The target is a YqcC-like domain-containing protein from Enterobacterales: MTPEQLITQRLEQVEAVLREHDLWQSTPPDPSAFDSREPFCLDTLEPLQWLQWVLIPRMHALIAARHPLPQNFAVAPYYEVALVPDQPGVAPLLLTLRQLDALLKDAAV

The starting binder is a nanobody, numbered sequentially along its chain: QLQLVETGGGLVKPGGSLRLSCVVSGFNIIVYAMAWVRQAPGKELEWVSQIWPIFGVTYYADSVKGRFTISTDNAKNTLYLQMSSLKPEDTAVYYCARGPGGDTSGMDYWGQGTQVTVSS

The two are predicted to dock like this:
């Protein structure tokens, strides 16, 4: 499989983990929430909202545009700090995000 | 309403430099992919450069690699194109656009453009 296919599968796994644990939202945030100038929209979006509504669709779009994959990009470190570790779904989510970061790191070589 | 306003075009001699600006209102450029696209007289649109601020990555058409630099000032919601070593073939109207890049398809918002003329 290509690196892009492996990353696409991993993004789908992130979505699956979120759905399995009732963390996937069906209604998008208010459009103004995306106007934040703060990293990860810290002042307007919950950490999992940024993952679902910004990161996942932007990564799919980057891959669909056939651009080279980003180098030096990692998402798991933010969520390891931002999420409460013992909440249902957080442990499998963090594992899946680390796997995504590893795929991005391997693709950079 | 969504607006993209390009400025900084003008007349410059070959080998010269210009910096284009695109001031964006109505959406936050950091969460989108932004591009520069140009159209020379009588020619089709040509994708020039792309930035994905979330991922910290930039991309360039082969014709401009090493001469042009795309960047953002996220606090000002402004996209830039620094052009150097300009050639007569860089003469075009330059547009900023929102979209995935790689080509001109899939761009959903466009500025009105700014004219760049490279001539002796």
């Amino acid at each position: 499989m290509t690196p892009e296919q492996l990353i696409t599968q991993r993004l789908e796994q992130v979505e699956a983990v979120l759905r399995e644990h009732d963390l996937w939202q069906s209604t998008p945030p208010d459009p103004s929430a995306f106007d934040s100038r703060e990293p990860f929209c810290l002042d307007t979006l919950e950490p999992l909202q940024w993952l679902q509504w910004v990161l996942i669709p932007r990564m799919h779009a980057l891959i669909a545009a056939r651009h080279p994959l980003p180098q030096n990009f990692a998402v798991a470190p933010y969520y390891e700090v931002a999420l409460v570790p013992d909440q249902p779904g957080v442990a499998p989510l963090l594992l899946t995000l680390r796997q995504l970061d590893a795929l991005l790191k391997d693709a950079a070589v | 309403q969504l607006q993209l306003v390009e400025t900084g075009g003008g007349l410059v001699k070959p080998g010269g430099s210009l910096r284009l600006s695109c001031v964006v209102s109505g959406f936050n450029i950091i969460v989108y992919a932004m591009a520069w696209v140009r159209q020379a007289p009588g020619k089709e649109l040509e994708w020039v450069s792309q930035i994905w601020p979330i991922f910290g990555v930039t991309y360039y058409a082969d014709s401009v690699k090493g001469r042009f630099t795309i960047s953002t000032d996220n606090a000002k919601n402004t996209l830039y194109l620094q052009m150097s070593s300009l050639k007569p073939e860089d003469t075009a109207v330059y547009y900023c656009a929102r979209g995935p890049g790689g080509d001109t398809s899939g761009m959903d918002y466009w500025g009105q453009g700014t004219q760049v003329t490279v001539s002796s």

Every structure and every change in binding here is a computer prediction, with nothing measured at the bench.

We begin with the binder mutant Ile54Met + Pro100Ser, and predicted affinity decreases sharply. In the starting design, Ile54 in CDR2 rests against the target's Trp50, Val54 and Arg58, while the backbone of Pro100 in CDR3 hydrogen-bonds to the target's His67. The mutant has no reliable bound structure, so we cannot inspect its contacts, and the start remains our working design.

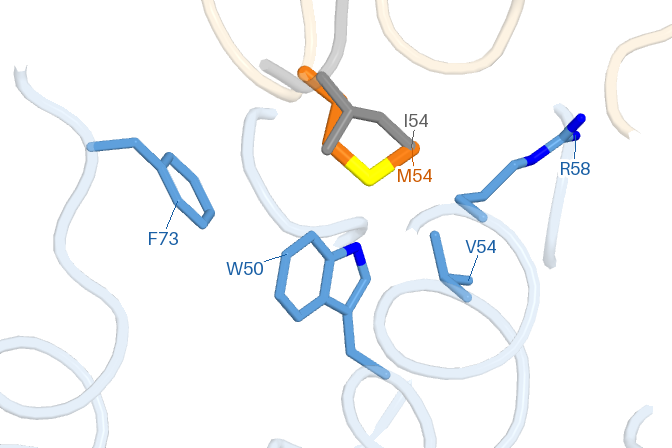
Ile54Met beside the target's Trp50, Val54, Arg58 and Phe73, with the old side chain gray, the new one orange and target residues blue. The close-ups each come from a single predicted structure, whose polar contacts are dashed; some don't hold up in repeat predictions, and the text doesn't count them.

Val57Leu + Pro100Gly is computed to be strongly unfavorable. Val57, in CDR2, normally makes a nonpolar contact with the target's Pro70. Leucine adds bulk there, and glycine may loosen CDR3, but with the mutant's placement uncertain, both explanations are conjecture.

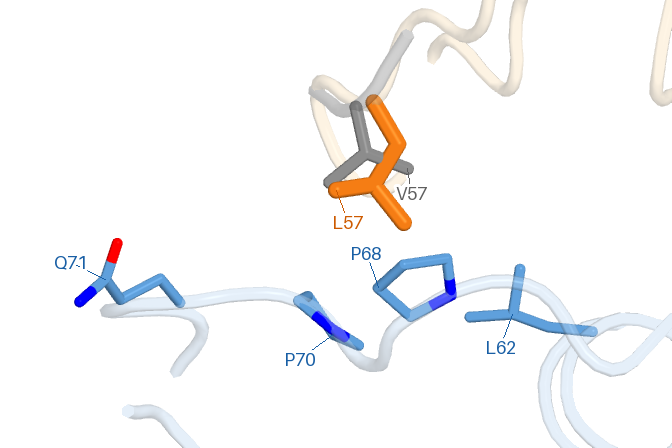
Val57Leu near the target's Leu62, Pro68, Pro70 and Gln71.

With Tyr32Thr + Tyr59Ser, computed binding goes down steeply. Tyr32 in CDR1 only grazes the target's Arg58, whereas Tyr59 in CDR2 lies against the target's His67 and Pro68 and hydrogen-bonds to that proline's backbone. Both rings give way to small polar groups, and no convincing complex emerges.

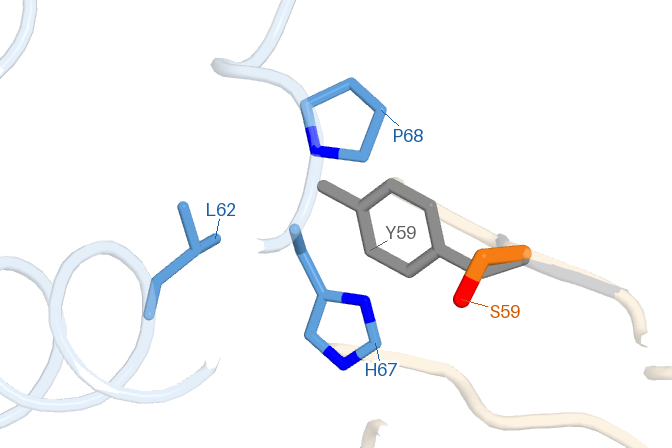
Tyr59Ser, overlaid on the working design's pose, with the target's Leu62, His67 and Pro68.

Asn28Leu + Tyr32Ala is predicted to diminish binding greatly. Asn28, in CDR1, hydrogen-bonds to the target's backbone at Phe34 and Ser36 and touches Asp35 between them. A leucine side chain cannot make those bonds, and alanine removes the ring near the target's Arg58. Either could matter, but the new contacts are too uncertain to read.

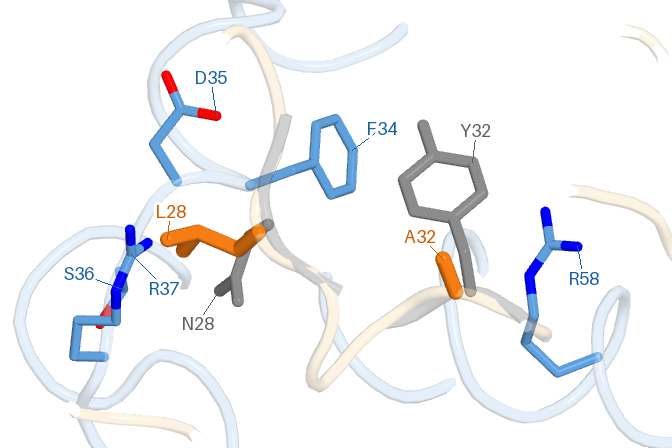
Asn28Leu + Tyr32Ala, overlaid on the working pose, with the target's Phe34 through Arg37 and Arg58.

For Phe55Leu + Tyr59Leu, predicted affinity decreases by a wide margin. Phe55 in CDR2 nestles among the target's Leu55, Arg58, Met59, Leu62, Pro70 and Phe73, a largely hydrophobic pocket formed by a helix and a loop. Leucine probably fills it less well, and at binder position 59 it removes a hydrogen-bonding hydroxyl. We have no dependable pose to check this against.

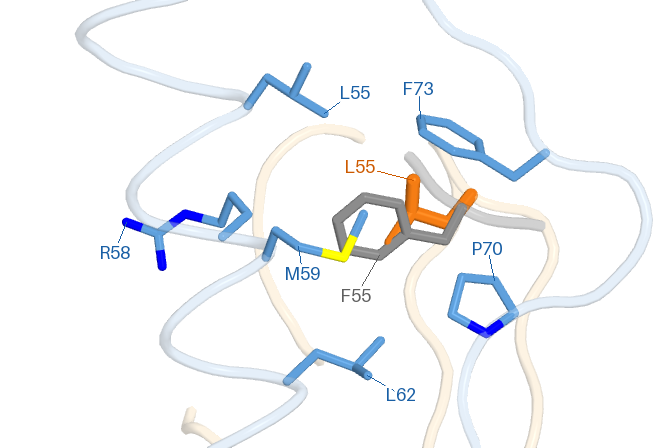
Phe55Leu, overlaid on the working pose, among target residues including Leu55, Met59, Leu62 and Phe73.

Next comes Asn28Lys + Tyr59Trp, computed to be highly unfavorable. Two side chains that hydrogen-bond to the target's backbone become larger, with differently placed donors. That may spoil the fit, though the mutant cannot be positioned with any certainty.

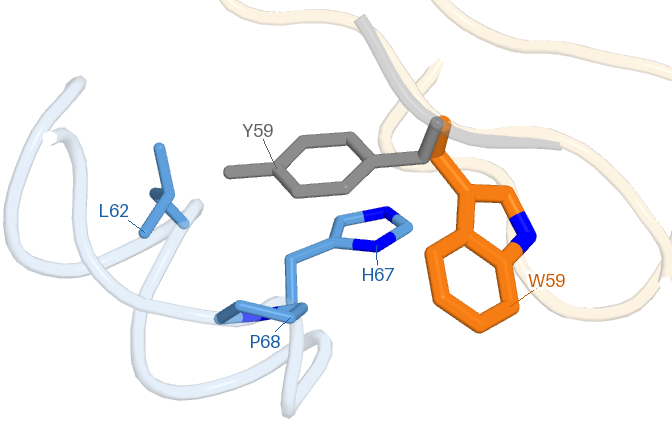
Tyr59Trp, overlaid on the working pose, beside the target's Leu62, His67 and Pro68.

Ile54Phe + Phe55Val sends computed binding far down. In effect, the aromatic ring moves one position back along CDR2, leaving a small valine to serve the pocket around the target's Leu62 and Phe73. No trustworthy complex results, which suggests that shape matters here as well as hydrophobicity.

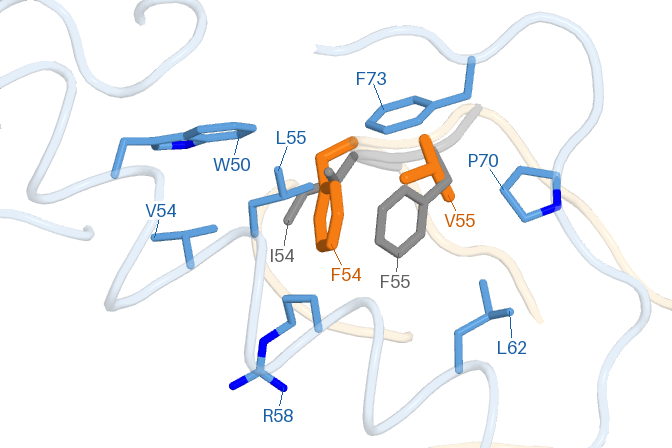
Ile54Phe + Phe55Val, overlaid on the working pose, with target residues including Trp50, Val54, Leu62 and Phe73.

Tyr59Thr + Gly102Pro is predicted to boost binding. Thr59 keeps contact with the target's His67 and Pro68 but gives up the tyrosine's hydrogen bond, so that bond appears dispensable. In CDR3, Gly102 brushes the target's His67, while its replacement brushes the target's Pro57 and Arg58. Elsewhere, binder Ile54 now reaches the target's Phe73, and binder Val57 reaches the target's Leu62 and Pro68. A smaller residue may let CDR2 settle closer, or proline may stiffen CDR3; we cannot separate the two. Both edits enter the working design.

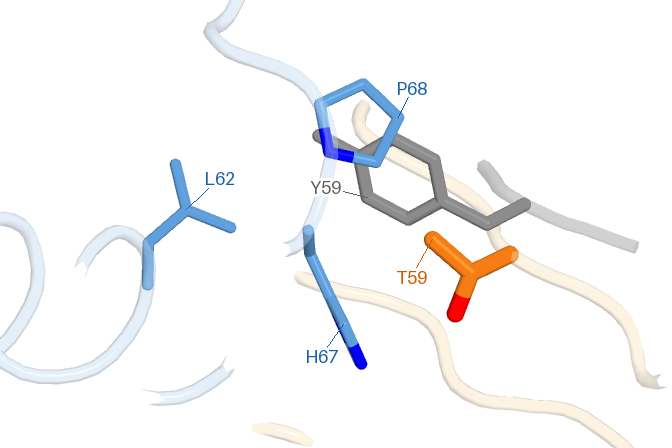
Tyr59Thr beside the target's Leu62, His67 and Pro68.

On that background, with Phe27His + Tyr32Trp, predicted affinity increases greatly. Position 27 in CDR1 only skims the target's Asp35, before and after. Trp32, however, lies against the target's Arg58, which the tyrosine hardly reached, and the backbone of binder Gly101 gains a hydrogen bond to the target's His67. A broad indole ring is a natural partner for arginine, making it a plausible contributor, although it is never tested alone. We carry both edits forward in the working design.

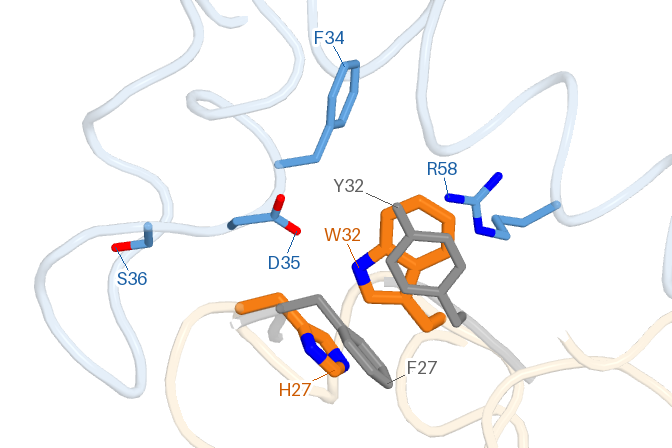
Phe27His + Tyr32Trp with the target's Phe34, Asp35, Ser36 and Arg58.

Arg98Asn + Pro100Glu, both in CDR3, is computed to be very unfavorable against this new working design. Neither residue at 98 holds a lasting contact with the target. Pro100 by now only grazes the target's Ala65 and His67, and glutamate merely grazes the target's Arg58. These contacts do not explain so large a loss.

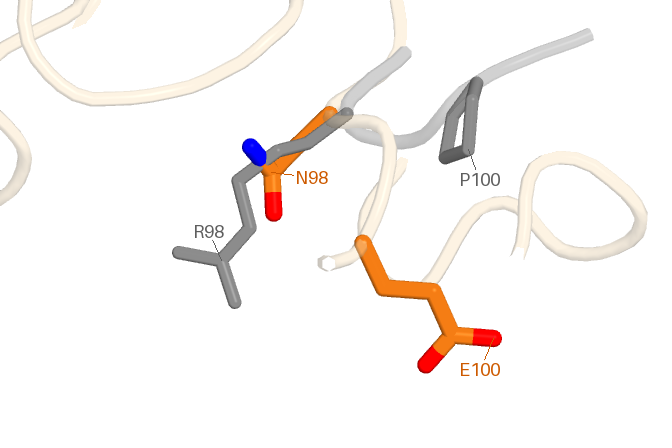
Arg98Asn + Pro100Glu, with the previous binder overlaid on the new pose and no target residue near enough to draw.

With Phe55Tyr + Gly101Leu, computed binding goes down heavily. Tyrosine would bring a polar hydroxyl into the target's hydrophobic pocket, and leucine could restrict the backbone shape that lets Gly101 bond to the target's His67. Without a credible bound structure, both remain inferences.

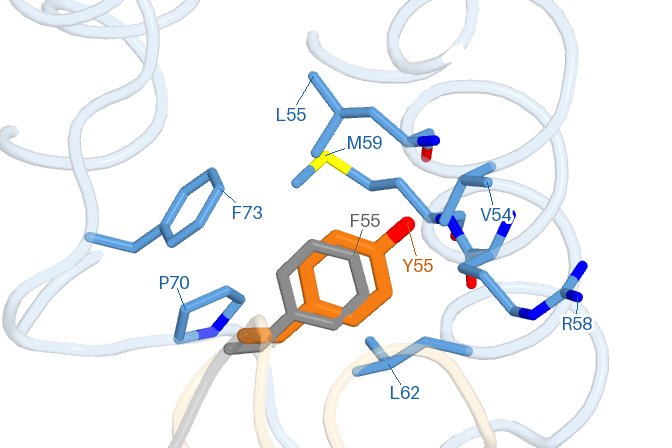
Phe55Tyr, overlaid on the working pose, among target residues including Leu55, Met59, Leu62 and Phe73.

Trp32His + Ile54Leu is predicted to diminish binding severely. The smaller histidine ring makes only glancing contact with the target's Arg58. Leu54 still meets the target's Trp50 and Arg58 but loses its Phe73. Packing thus thins at both sites, even though leucine differs from isoleucine only in its branching.

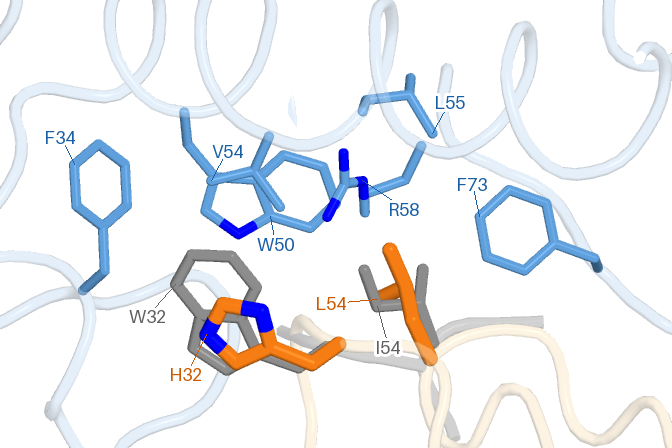
Trp32His + Ile54Leu with target residues including Trp50, Arg58 and Phe73.

Predicted affinity decreases steeply for Asn28Gly + Val57Ile. Asn28 at this stage only brushes the target's Phe34, and glycine stays in light contact with that stretch. Ile57 keeps the valine's partners and adds the target's Leu69. Meanwhile, the target's His67 gains a hydrogen bond with binder Thr59 but loses those with binder Trp52 and Gly101. That exchange may cost more than the extra packing returns.

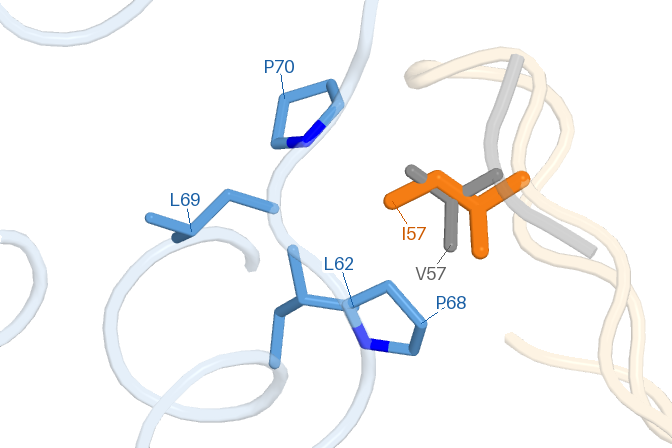
Val57Ile with the target's Leu62, Pro68, Leu69 and Pro70.

Trp32Tyr + Ile54Met is computed to be strongly unfavorable. Back as tyrosine, position 32 again scarcely reaches the target's Arg58, and the bond from binder Gly101 to the target's His67 disappears. Met54 trades the target's Phe73 for its Val54. This supports a role for tryptophan, although methionine may share the blame.

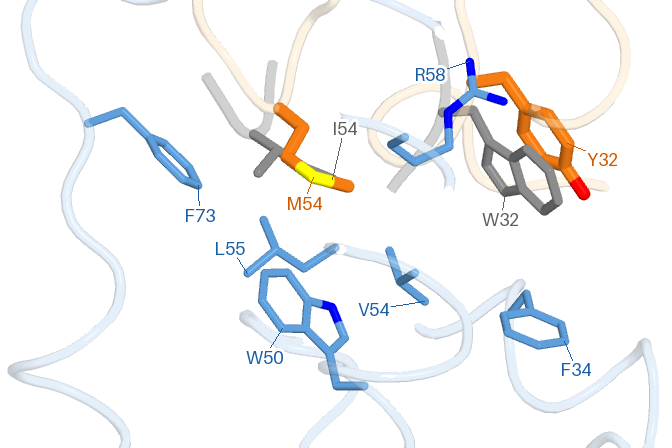
Trp32Tyr + Ile54Met with target residues including Trp50, Val54, Arg58 and Phe73.

For Trp32Asp + Phe55Leu, computed binding goes down a long way. Aspartate could in principle pair with the target's Arg58, but no reliable complex appears. Losing both the ring against that arginine and the ring in the pocket probably outweighs any charge attraction.

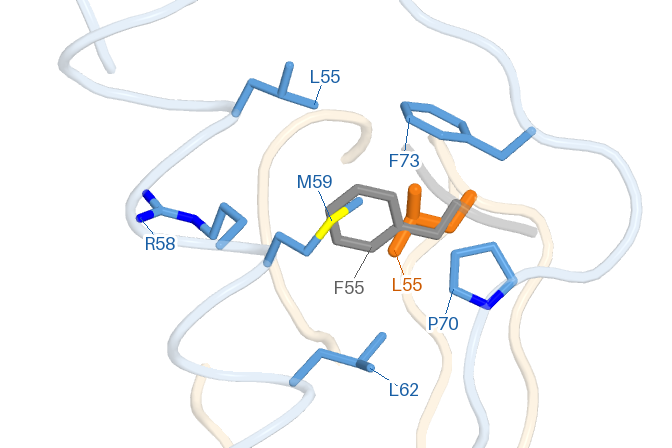
Phe55Leu, overlaid on the working pose, with target residues including Arg58, Met59, Leu62 and Phe73.

Asn28His + Val31Pro is predicted to diminish binding sharply. Asn28 is peripheral, but Val31 in CDR1 touches the target's Val54 and hydrogen-bonds through its backbone to the target's Arg58. Proline may distort that backbone, though the mutant's placement is too doubtful to show it.

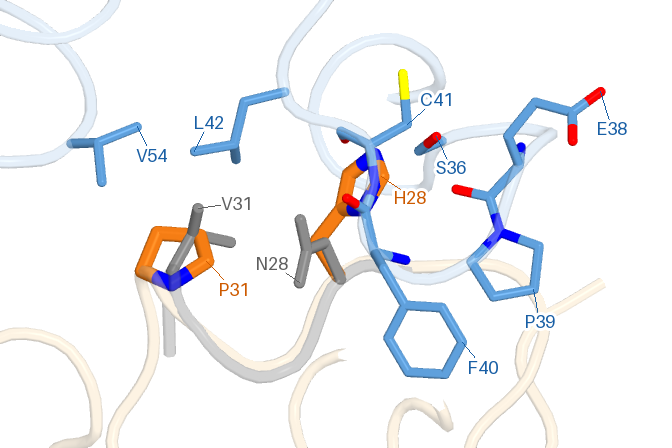
Asn28His + Val31Pro, overlaid on the working pose, with the target's Ser36, Glu38 through Leu42, and Val54.

With Thr59Ile + Gly101Thr, predicted affinity decreases greatly. Both original residues engage the target's His67, Thr59 by packing and Gly101 through its backbone. Larger, branched replacements might crowd this spot, but there is no firm pose to confirm that.

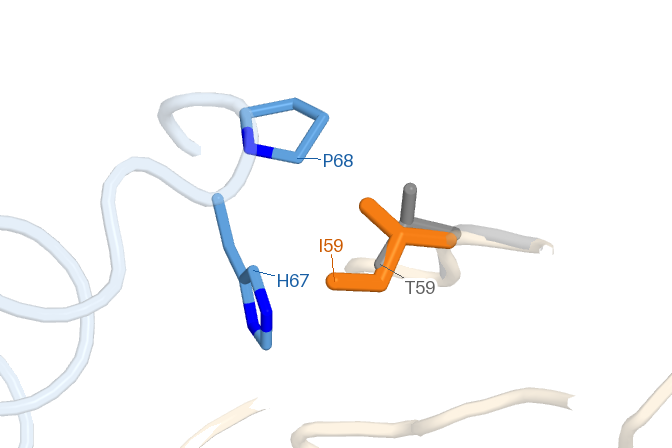
Thr59Ile, overlaid on the working pose, beside the target's His67 and Pro68.

Asn28Ile + Trp32Tyr is computed to be highly unfavorable. It makes a lightly contacting residue near the target's Phe34 hydrophobic and shrinks the ring against the target's Arg58. The new contacts are unresolved, but the result matches the other mutants that give up Trp32.

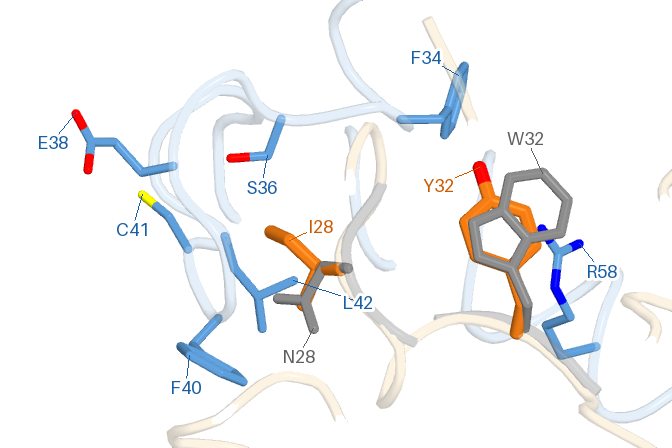
Asn28Ile + Trp32Tyr, overlaid on the working pose, with target residues including Phe34, Ser36 and Arg58.

The best design of the series therefore carries Phe27His + Tyr32Trp + Tyr59Thr + Gly102Pro. Its predicted binding is far better than the start's, and its interface is modelled with moderate confidence.

Its sequence is: QLQLVETGGGLVKPGGSLRLSCVVSGHNIIVWAMAWVRQAPGKELEWVSQIWPIFGVTTYADSVKGRFTISTDNAKNTLYLQMSSLKPEDTAVYYCARGPGPDTSGMDYWGQGTQVTVSS

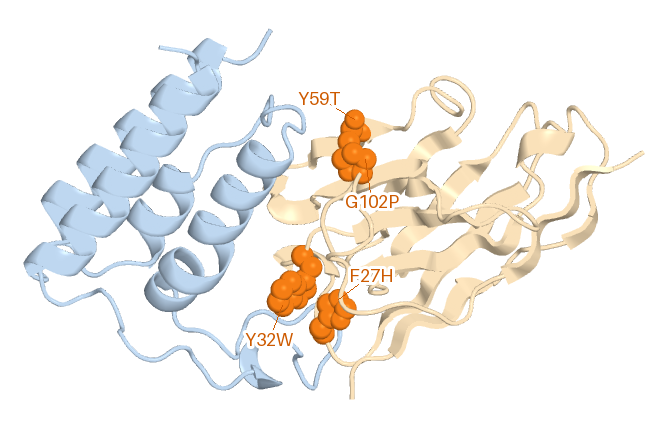
The whole final complex, with the target pale blue, the binder pale orange and side chains that differ from the start as orange spheres.

So what does this target want? The predictions favor a closely fitted, hydrophobic CDR2. Phe55 fills the pocket between the target's helix and loop, Ile54 spans the target's Trp50, Arg58 and Phe73, and a compact Val57 meets the target's Leu62, Pro68 and Pro70. In CDR1, they favor a large aromatic Trp32 against the target's Arg58, which also bonds to the backbone of binder Val31. Around the target's His67, they favor packing from the binder's Gln50, Trp52 and small Thr59, with hydrogen bonds from its Trp52 and Gly101 backbone.

They argue against smaller rings or aspartate at binder position 32, reshaping 54 and 55, enlarging 57 or 101, and placing proline at 31. Every mutant replacing binder Asn28 or Pro100 also fares badly, so a faint contact is no guarantee that a position is free to change. Because the edits all come in pairs, each of these single-residue preferences remains an inference.